# Minibinder contacts at the active site of proline iminopeptidase

The most distinctive residue at this site is the catalytic serine, which proline iminopeptidase uses to cut N-terminal proline from peptides.

Target: MKQKNELLPQGKMVQVRGKKLYVEMYGSLKNHPVLFLHGGPGEMCFDFSYHQAHKLQDFFRLIAIDQRGVGRSEEIRQEEQFGLRDIIEDCEELRKMLQIEKWSVIGHSFGGFLALLYSIMYPQSIQKIIFEGPTFDFALTSRALLKKTGALLKEYGKKQQGNECIAIAESDANSAELLEAYLKLRDGLEEKRMEIYNYVEDETDYSLYSDEEWEEFYDRSDTHFTRLKEEGAVHQSLLSKLKDVKNSMLLIIGKHDVVTCETQIQTFNRDAQNGKLIVFEESGHTPHYEAADRFAEVVIDFLK

Starting binder: MRRKPLTPESEREAREVAERLLRLIEEGGGSEAYRISSLIHDFRLEFGGYPDYVRELRRKLRRKFRDVLSPSDFFFFSR

The two are predicted to dock like this:
């Protein structure tokens, strides 16, 4: 049996626009290049690579990154300028450094927001786009998350807390207020909080890194998310931009996911000129680990 | 909720509240972990202009309640 540290992802630190980014690369350089953009904000590409890299590497040149300031990438310093578009500029610079004329992009959750933004800013750099449980609108997603949280709280006997979630979800609160209310109120679910997202348990082996390493990763990722919230660009909806994308797009939705709420799905169906929708009946928010084999098959079929 | 402006007064307030939250973490049992987490969210909304206090509070909470809280409890929107 291999030693535990030999099973760690073998990424490299790459200097991109003045920062070291953690970059994992799999598969032959001759294969079609695919970039994976993680969500969170700040989650890292760890779970995606763990479940998908070995399934996709024979078909693609897979590039997965921890975004600027996330996890294994170099931290964002307090005095440093950082915002939403810096993530996109890093992707574009990395594409050039790797001598990739066009790549396809897979974006999970907030990574779907980034994938859409990237396709708008640099349509010539992108072949095809896969959105996995995306958010395109933080306010709509926050309302949906609050409603789900409220329903779960009531199910578990916390009726007053559940009613508070619903009241806020139905209020005239702005996107930032909705997000912060969600982040606070979901704590009421305690150890059951992940039921908001998972239909199938996450079986990623997080023990591959030590507790001390995870603490460092979380500190960096927390700064990344905090800085994006302070900038506020994440609160500007991208839903109206779906009609402007010419690239071939696949929307992957877990049946039990609420992040890509009905309004966002309907907008995609109405406005995506070159869009396809696939629903995973036995998944929640993260088909790439909730239905890993089928997710890989769908990705291979769409991007081949 | 509105963030406090960066002034000597608001820094003193942030320090005082952070010290109280640290005592709650130090004295609390595992059944209080998620409640204290919620109080730290309130602190960040009001005093997020002082990120070192927020970072230290979150770090202390995670380390003390590692057996109660999971790593995913601190990730946000996607989980």
């Amino acid at each position: 049996m291999k030693q535990k540290n030999e099973l760690l992802p073998q990424g490299k630190m790459v200097q991109v626009r003045g920062k070291k980014l953690y970059v994992e690369m799999y598969g032959s350089l001759k294969n079609h290049p695919v970039l994976f953009l993680h969500g969170g904000p700040g989650e890292m590409c760890f779970d995606f690579s763990y479940h998908q890299a070995h399934k996709l590497q024979d078909f693609f040149r897979l590039i997965a990154i921890d975004q600027r300031g996330v996890g294994r990438s170099e931290e964002i310093r307090q005095e440093e300028q950082f915002g939403l578009r810096d993530i996109i500029e890093d992707c574009e610079e990395l594409r050039k450094m790797l001598q990739i004329e066009k790549w396809s992009v897979i974006g999970h959750s907030f990574g779907g927001f980034l994938a859409l933004l990237y396709s708008i800013m640099y349509p010539q750099s992108i072949q095809k786009i896969i959105f996995e449980g995306p958010t395109f609108d933080f306010a709509l997603t926050s309302r949906a998350l609050l409603k789900k949280t409220g329903a779960l709280l009531k199910e578990y006997g916390k009726k007053q807390q559940g009613n508070e979630c619903i009241a806020i979800a139905e209020s005239d609160a702005n996107s930032a207020e909705l997000l912060e209310a969600y982040l606070k109120l979901r704590d009421g679910l305690e150890e059951k909080r992940m039921e908001i997202y998972n239909y199938v348990e996450d079986e990623t082996d997080y023990s591959l890194y030590s507790d001390e390493e995870w603490e460092e990763f979380y500190d960096r990722s927390d700064t990344h998310f905090t800085r994006l919230k302070e900038e506020g660009a994440v609160h500007q909806s991208l839903l109206s931009k779906l009609k402007d994308v010419k690239n071939s797009m696949l929307l992957i939705i877990g049946k039990h996911d609420v992040v890509t709420c009905e309004t966002q799905i309907q907008t995609f169906n109405r406005d995506a000129q070159n869009g396809k929708l696939i629903v995973f009946e036995e998944s929640g928010h993260t088909p790439h680990y909730e239905a890993a084999d089928r997710f890989a098959e769908v990705v291979i079929d769409f991007l081949k | 909720m509105r963030r406090k402006p960066l002034t000597p007064e608001s820094e003193r307030e942030a320090r005082e509240v952070a010290e109280r939250l640290l005592r709650l973490i130090e004295e609390g049992g595992g059944s209080e972990a998620y409640r204290i987490s919620s109080l730290i969210h309130d602190f960040r909304l009001e005093f997020g202009g002082y990120p070192d206090y927020v970072r230290e509070l979150r770090r202390k909470l995670r380390r003390k309640f590692r057996d109660v809280l999971s790593p995913s409890d601190f990730f946000f929107f996607s989980r």

That serine is Ser109. The 79-residue binder places its C-terminal tail nearby, with Phe77 among hydrophobic target residues and Arg79 against acidic ones, while two helices meet the charged surface outside. All structures and binding effects here, however plausible, are computed and have not been measured. Each variant changes the best binder so far, called the template, and is compared with it.

## The tail and the helices leading to it

With arginine 66 changed to lysine and phenylalanine 75 to asparagine, the predicted interface becomes neither stronger nor weaker. The binder's Arg66 forms a salt bridge with target Asp211, which lysine only grazes. Asn75 gives up the ring's packing against target Glu43 and Tyr218. A hydrogen bond from binder His41 to target Glu180 may compensate. The template stays.

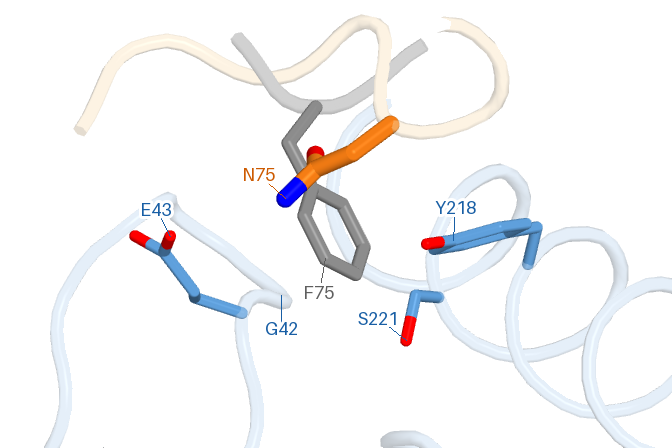
Phenylalanine 75 to asparagine near target Glu43 and Tyr218, with the old side chain gray, the new one orange and target residues blue. Each close-up shows one of several predicted models, with close polar atoms joined by dashes; some don't hold up in repeat predictions, and the text doesn't count them.

The variant changing aspartate 42 to asparagine and serine 78 to threonine shows reduced predicted binding and is dropped. In the template, Asp42 pairs with target Lys184, and Ser78 makes backbone hydrogen bonds to target Gly40 and His285. Asparagine removes the charge and threonine adds a branch, but the variant has no reliable placement, so the cause is uncertain.

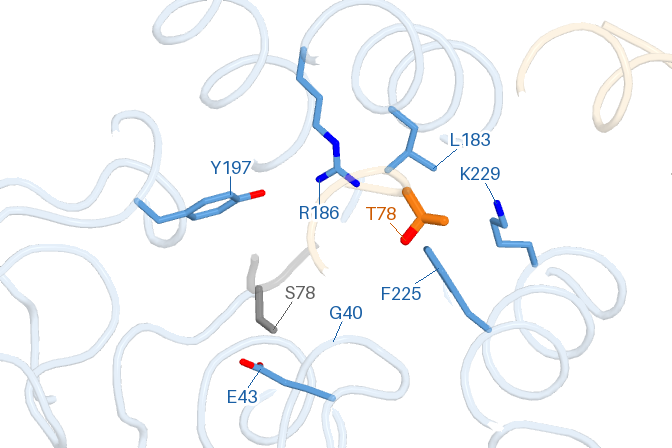
Serine 78 to threonine, overlaid on the earlier pose near target Gly40, Glu43 and Arg186.

Changing tyrosine 34 to tryptophan and phenylalanine 74 to leucine should leave binding about equal to the template's. The larger ring at 34 keeps target Glu190 and reaches Asp187, while position 74 only brushes target Arg193 either way. Binder Asp73 loses its salt bridge to that arginine, perhaps cancelling any gain. Neither change is kept.

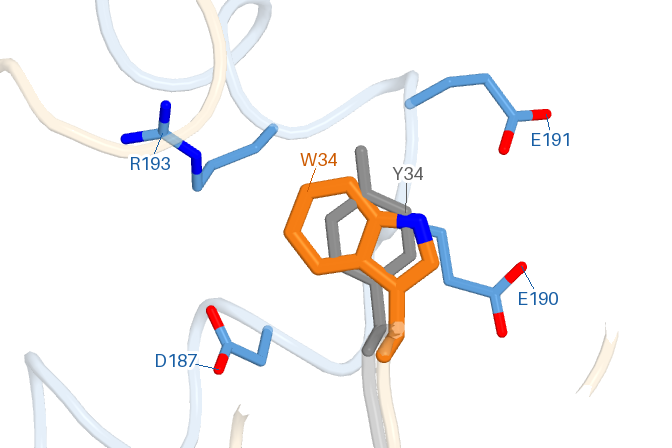
Tyrosine 34 to tryptophan beside target Asp187, Glu190 and Arg193.

Consider aspartate 73 to glutamate with serine 78 to threonine, a pair that tends to leave predicted binding alone. The binder shifts, Glu73 fails to keep the salt bridge to target Arg193, and Thr78 lacks serine's backbone bonds. Binder Arg63 gains a salt bridge to target Glu215. Threonine's tolerance here casts suspicion on Asn42 in the earlier pairing, without isolating it. The template stands.

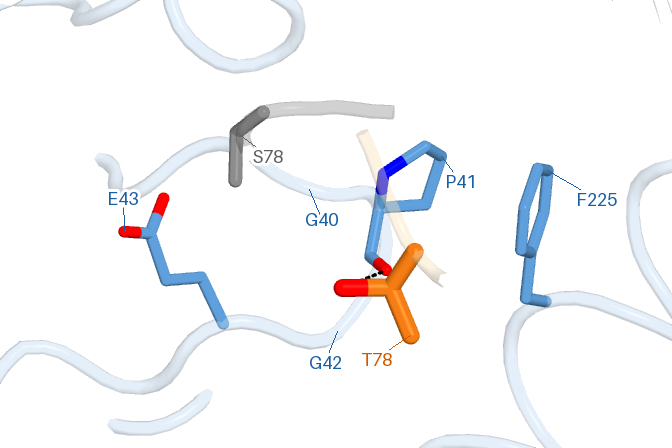
Serine 78 to threonine near target Gly40, Pro41 and Phe225, with the old binder overlaid on the new pose.

## The N-terminus and the terminal loop

With arginine 3 changed to tyrosine and aspartate 73 to proline, the predicted interface becomes much stronger. Tyr3 still lies against target Glu230, with a hydrogen bond replacing the salt bridge. Pro73 trades aspartate's pairing with target Arg193 for contact with Tyr206. Proline suits an aromatic neighbor and may stiffen the tail, although the two changes cannot be separated. This becomes the template.

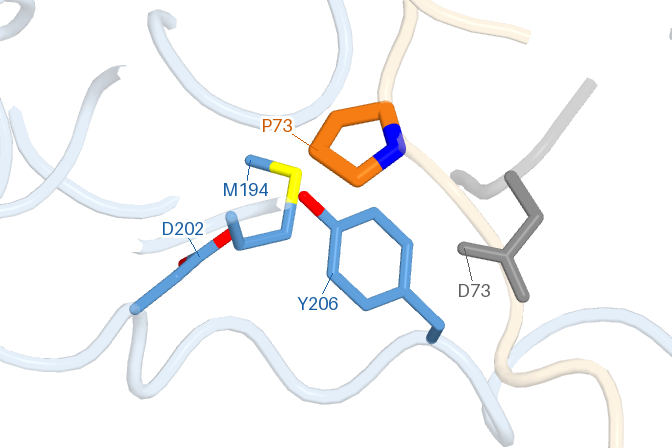
Aspartate 73 to proline near target Met194, Asp202 and Tyr206, with the old binder overlaid on the new pose.

The variant changing leucine 69 to phenylalanine and serine 78 to leucine shows improved predicted binding. Position 69 goes from no steady contact to a light touch on target Arg193. Ser78 only skims Arg186 and Tyr197 in this template, whereas Leu78 nestles against target Ser109, Phe110, Thr135 and Val259, with backbone hydrogen bonds to Gly40, Ser109 and His285. Filling this partly hydrophobic pocket is the likelier source of the gain. Both changes carry forward.

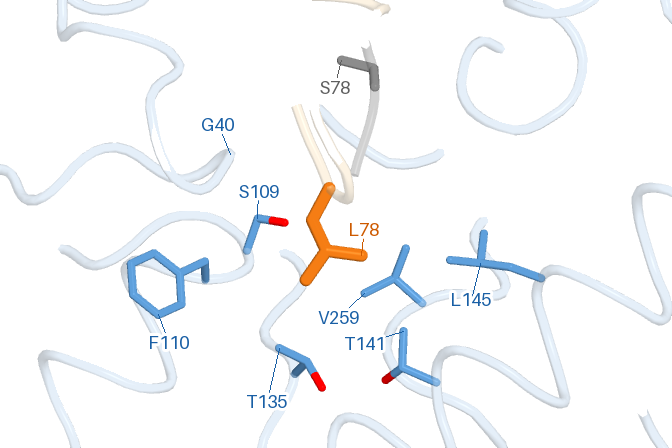
Serine 78 to leucine among target Ser109, Phe110, Thr135 and Val259, with the old binder overlaid on the new pose.

Changing phenylalanine 69 to asparagine and serine 72 to aspartate should make binding weaker than the template's. Asn69 drifts from target Arg193 toward Glu191, and Asp72 leaves Met194 and Tyr206 for Arg193 without forming a salt bridge. These contacts are all faint, so the clearer clue is that binder Pro73 loses its seat against target Tyr206. The variant is dropped.

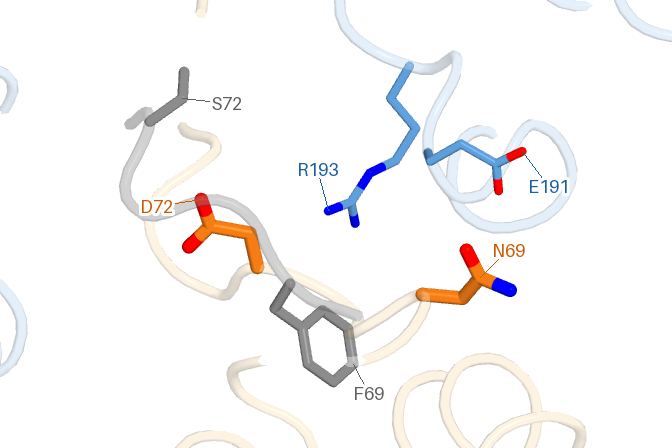
Phenylalanine 69 to asparagine and serine 72 to aspartate near target Glu191 and Arg193, with the old binder overlaid on the new pose.

## The third helix and the tail's aromatic residues

Consider arginine 55 to lysine with arginine 59 to glutamine, which together tend to worsen predicted binding. Lys55 keeps arginine's contact with target Asp219. Gln59 replaces a salt bridge to Asp219 with a hydrogen bond and loses contact with Glu215. Removing positive charge from this acidic surface plausibly hurts, even though binder Arg62 and Arg66 pick up salt bridges. The template stays.

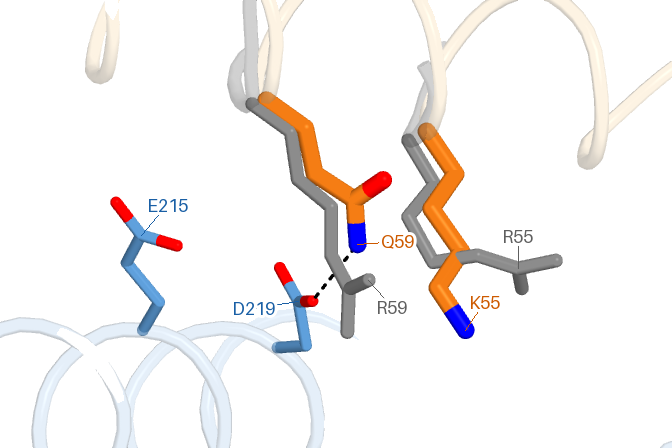
Arginine 55 to lysine and arginine 59 to glutamine facing target Glu215 and Asp219.

With leucine 61 changed to phenylalanine and phenylalanine 76 to glycine, the predicted interface becomes stronger. Position 61 has no steady target contact before or after. Gly76 keeps the backbone hydrogen bond to target Arg186 but sheds the ring's contacts with Gly40, Gly42, Tyr218 and Ser221. These losses do not explain a gain. Glycine may let the tail settle more easily, or Phe61 may support the binder's fold. This is the new template.

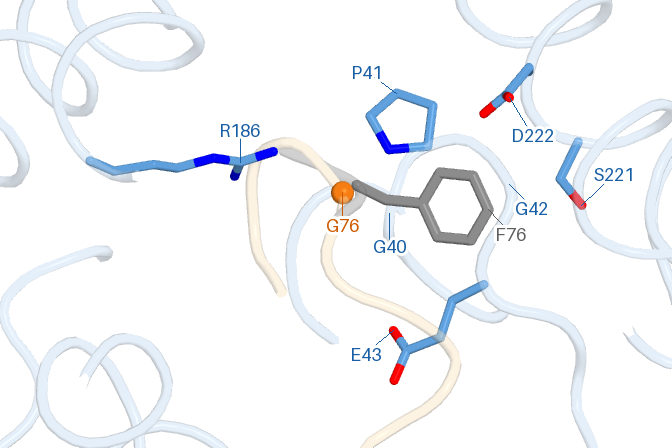
Phenylalanine 76 to glycine near target Gly40, Gly42, Arg186 and Ser221.

The variant changing glycine 49 to alanine and arginine 55 to lysine shows essentially unchanged predicted binding and is not kept. Position 49 remains at the fringe of target Gln78, and Lys55 still rests against Asp219, although binder Phe77 loses its backbone bond to target Gly40. Lysine's tolerance here suggests that Gln59 caused the earlier loss.

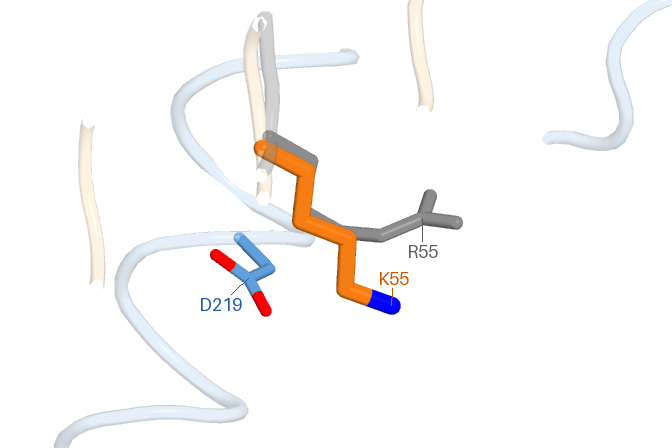
Arginine 55 to lysine beside target Asp219.

## The interface edge and the tail's path

Changing tyrosine 3 back to arginine and phenylalanine 69 to tyrosine should give binding on a par with the template's. Arg3 restores the salt bridge to target Glu230. In this template Phe69 lies against target Asp187, Glu190 and Arg193; tyrosine keeps those contacts and adds a hydrogen bond to the Asp187 backbone. The neutral result hints that Pro73 mattered more than Tyr3 earlier. The template stands.

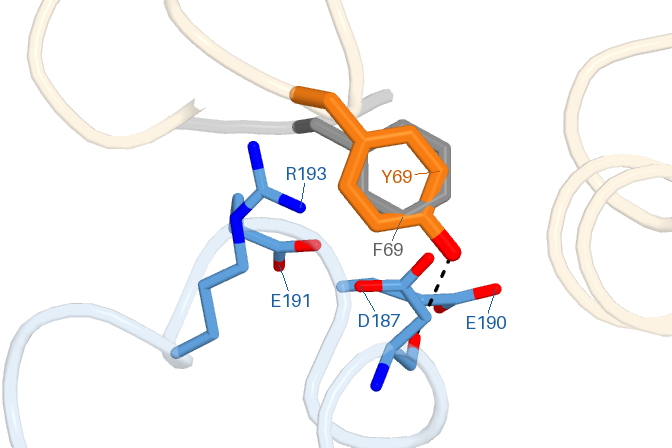
Phenylalanine 69 to tyrosine beside target Asp187, Glu190 and Arg193.

Consider arginine 55 to lysine with phenylalanine 74 to leucine, a pair that leaves predicted binding about level. Lys55 again holds target Asp219. Phe74 now sits among target Glu43, Met44, Trp214, Tyr218 and Ser221, while leucine only skims Tyr218. The contacts do not explain why losing so much packing costs so little. Neither change is kept.

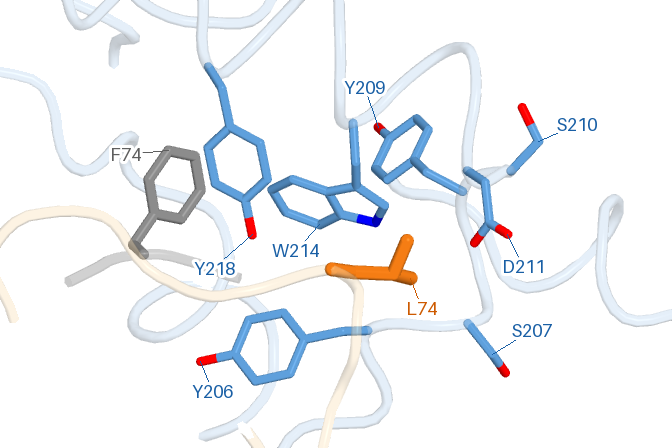
Phenylalanine 74 to leucine near target Tyr206, Trp214 and Tyr218, with the old binder overlaid on the new pose.

With phenylalanine 74 changed to methionine and glycine 76 to asparagine, the predicted interface is about as strong as before. Flexible Met74 retains target Glu43 and Tyr218 but loses the ring's other partners. Asn76 keeps the backbone bond to target Arg186 and adds hydrogen bonds to the backbone of Pro41 and Gly42, possibly offsetting that loss. The template stays.

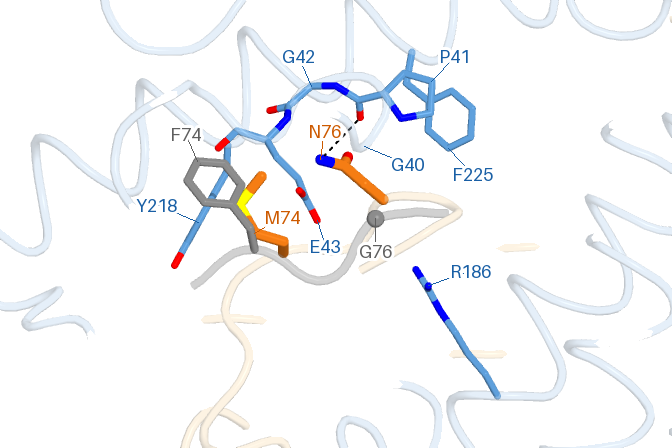
Phenylalanine 74 to methionine and glycine 76 to asparagine near target Pro41, Gly42, Glu43 and Tyr218.

## The acidic target helix

The variant changing arginine 62 to glycine and arginine 63 to proline shows greatly reduced predicted binding and is dropped. Arg62 forms salt bridges with target Glu215, Asp219 and Asp222 and lies against Tyr218, all of which glycine loses. Position 63 only grazes Glu215 either way. The binder shifts, and because glycine and proline both destabilize helices, lost charge and a damaged helix may each contribute.

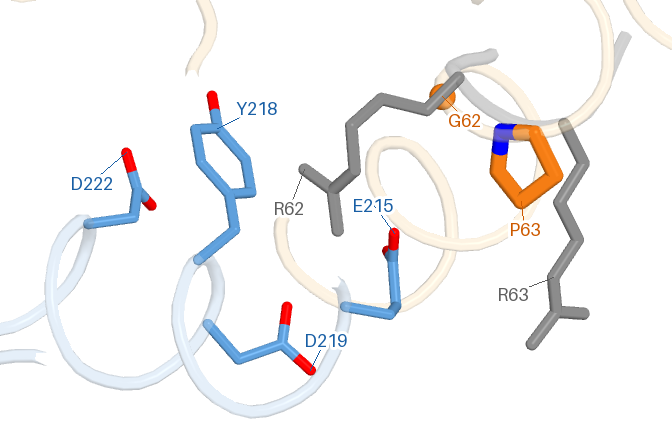
Arginine 62 to glycine and arginine 63 to proline facing target Glu215, Tyr218, Asp219 and Asp222.

## The whole interface

The best design carries Tyr3, Phe61, Phe69, Pro73, Gly76 and Leu78. It has a confidently modelled interface and far better predicted binding than the start.

Final binder: MRYKPLTPESEREAREVAERLLRLIEEGGGSEAYRISSLIHDFRLEFGGYPDYVRELRRKFRRKFRDVFSPSPFFGFLR

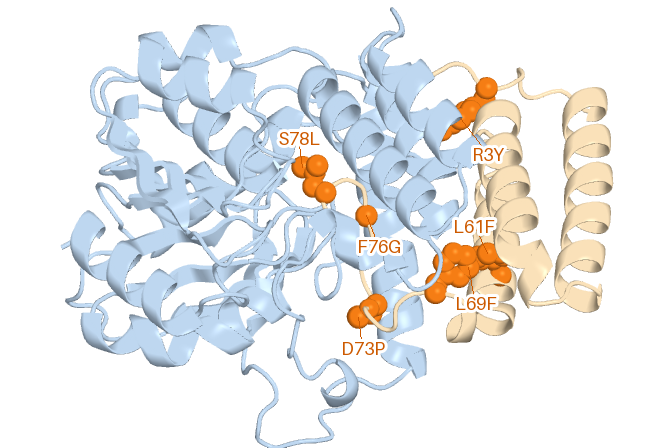
The final complex, with the target pale blue, the binder pale orange and side chains that differ from the start as orange spheres.

The predictions favor a tail that reaches the active site, with leucine at binder position 78 against target Phe110 and Val259. Binder Phe77 sits among target Phe138, Leu145 and Phe225, and binder Arg79 pairs with target Glu43, Asp47 and Asp202, though neither has been varied. Along the tail, the predictions favor proline at 73 beside target Tyr206, an aromatic ring at 69, and glycine or asparagine at 76. Position 74 accepts several hydrophobic side chains.

Outside the pocket, they favor arginines at binder positions 59 and 62 on an intact helix facing target Glu215, Asp219 and Asp222, with arginine or lysine at 55. Binder Asp42 is worth keeping opposite target Lys184. Although every change comes paired with another, the predictions argue against combining polar residues at 69 and 72, removing positive charge from the third helix, or interrupting it with glycine and proline.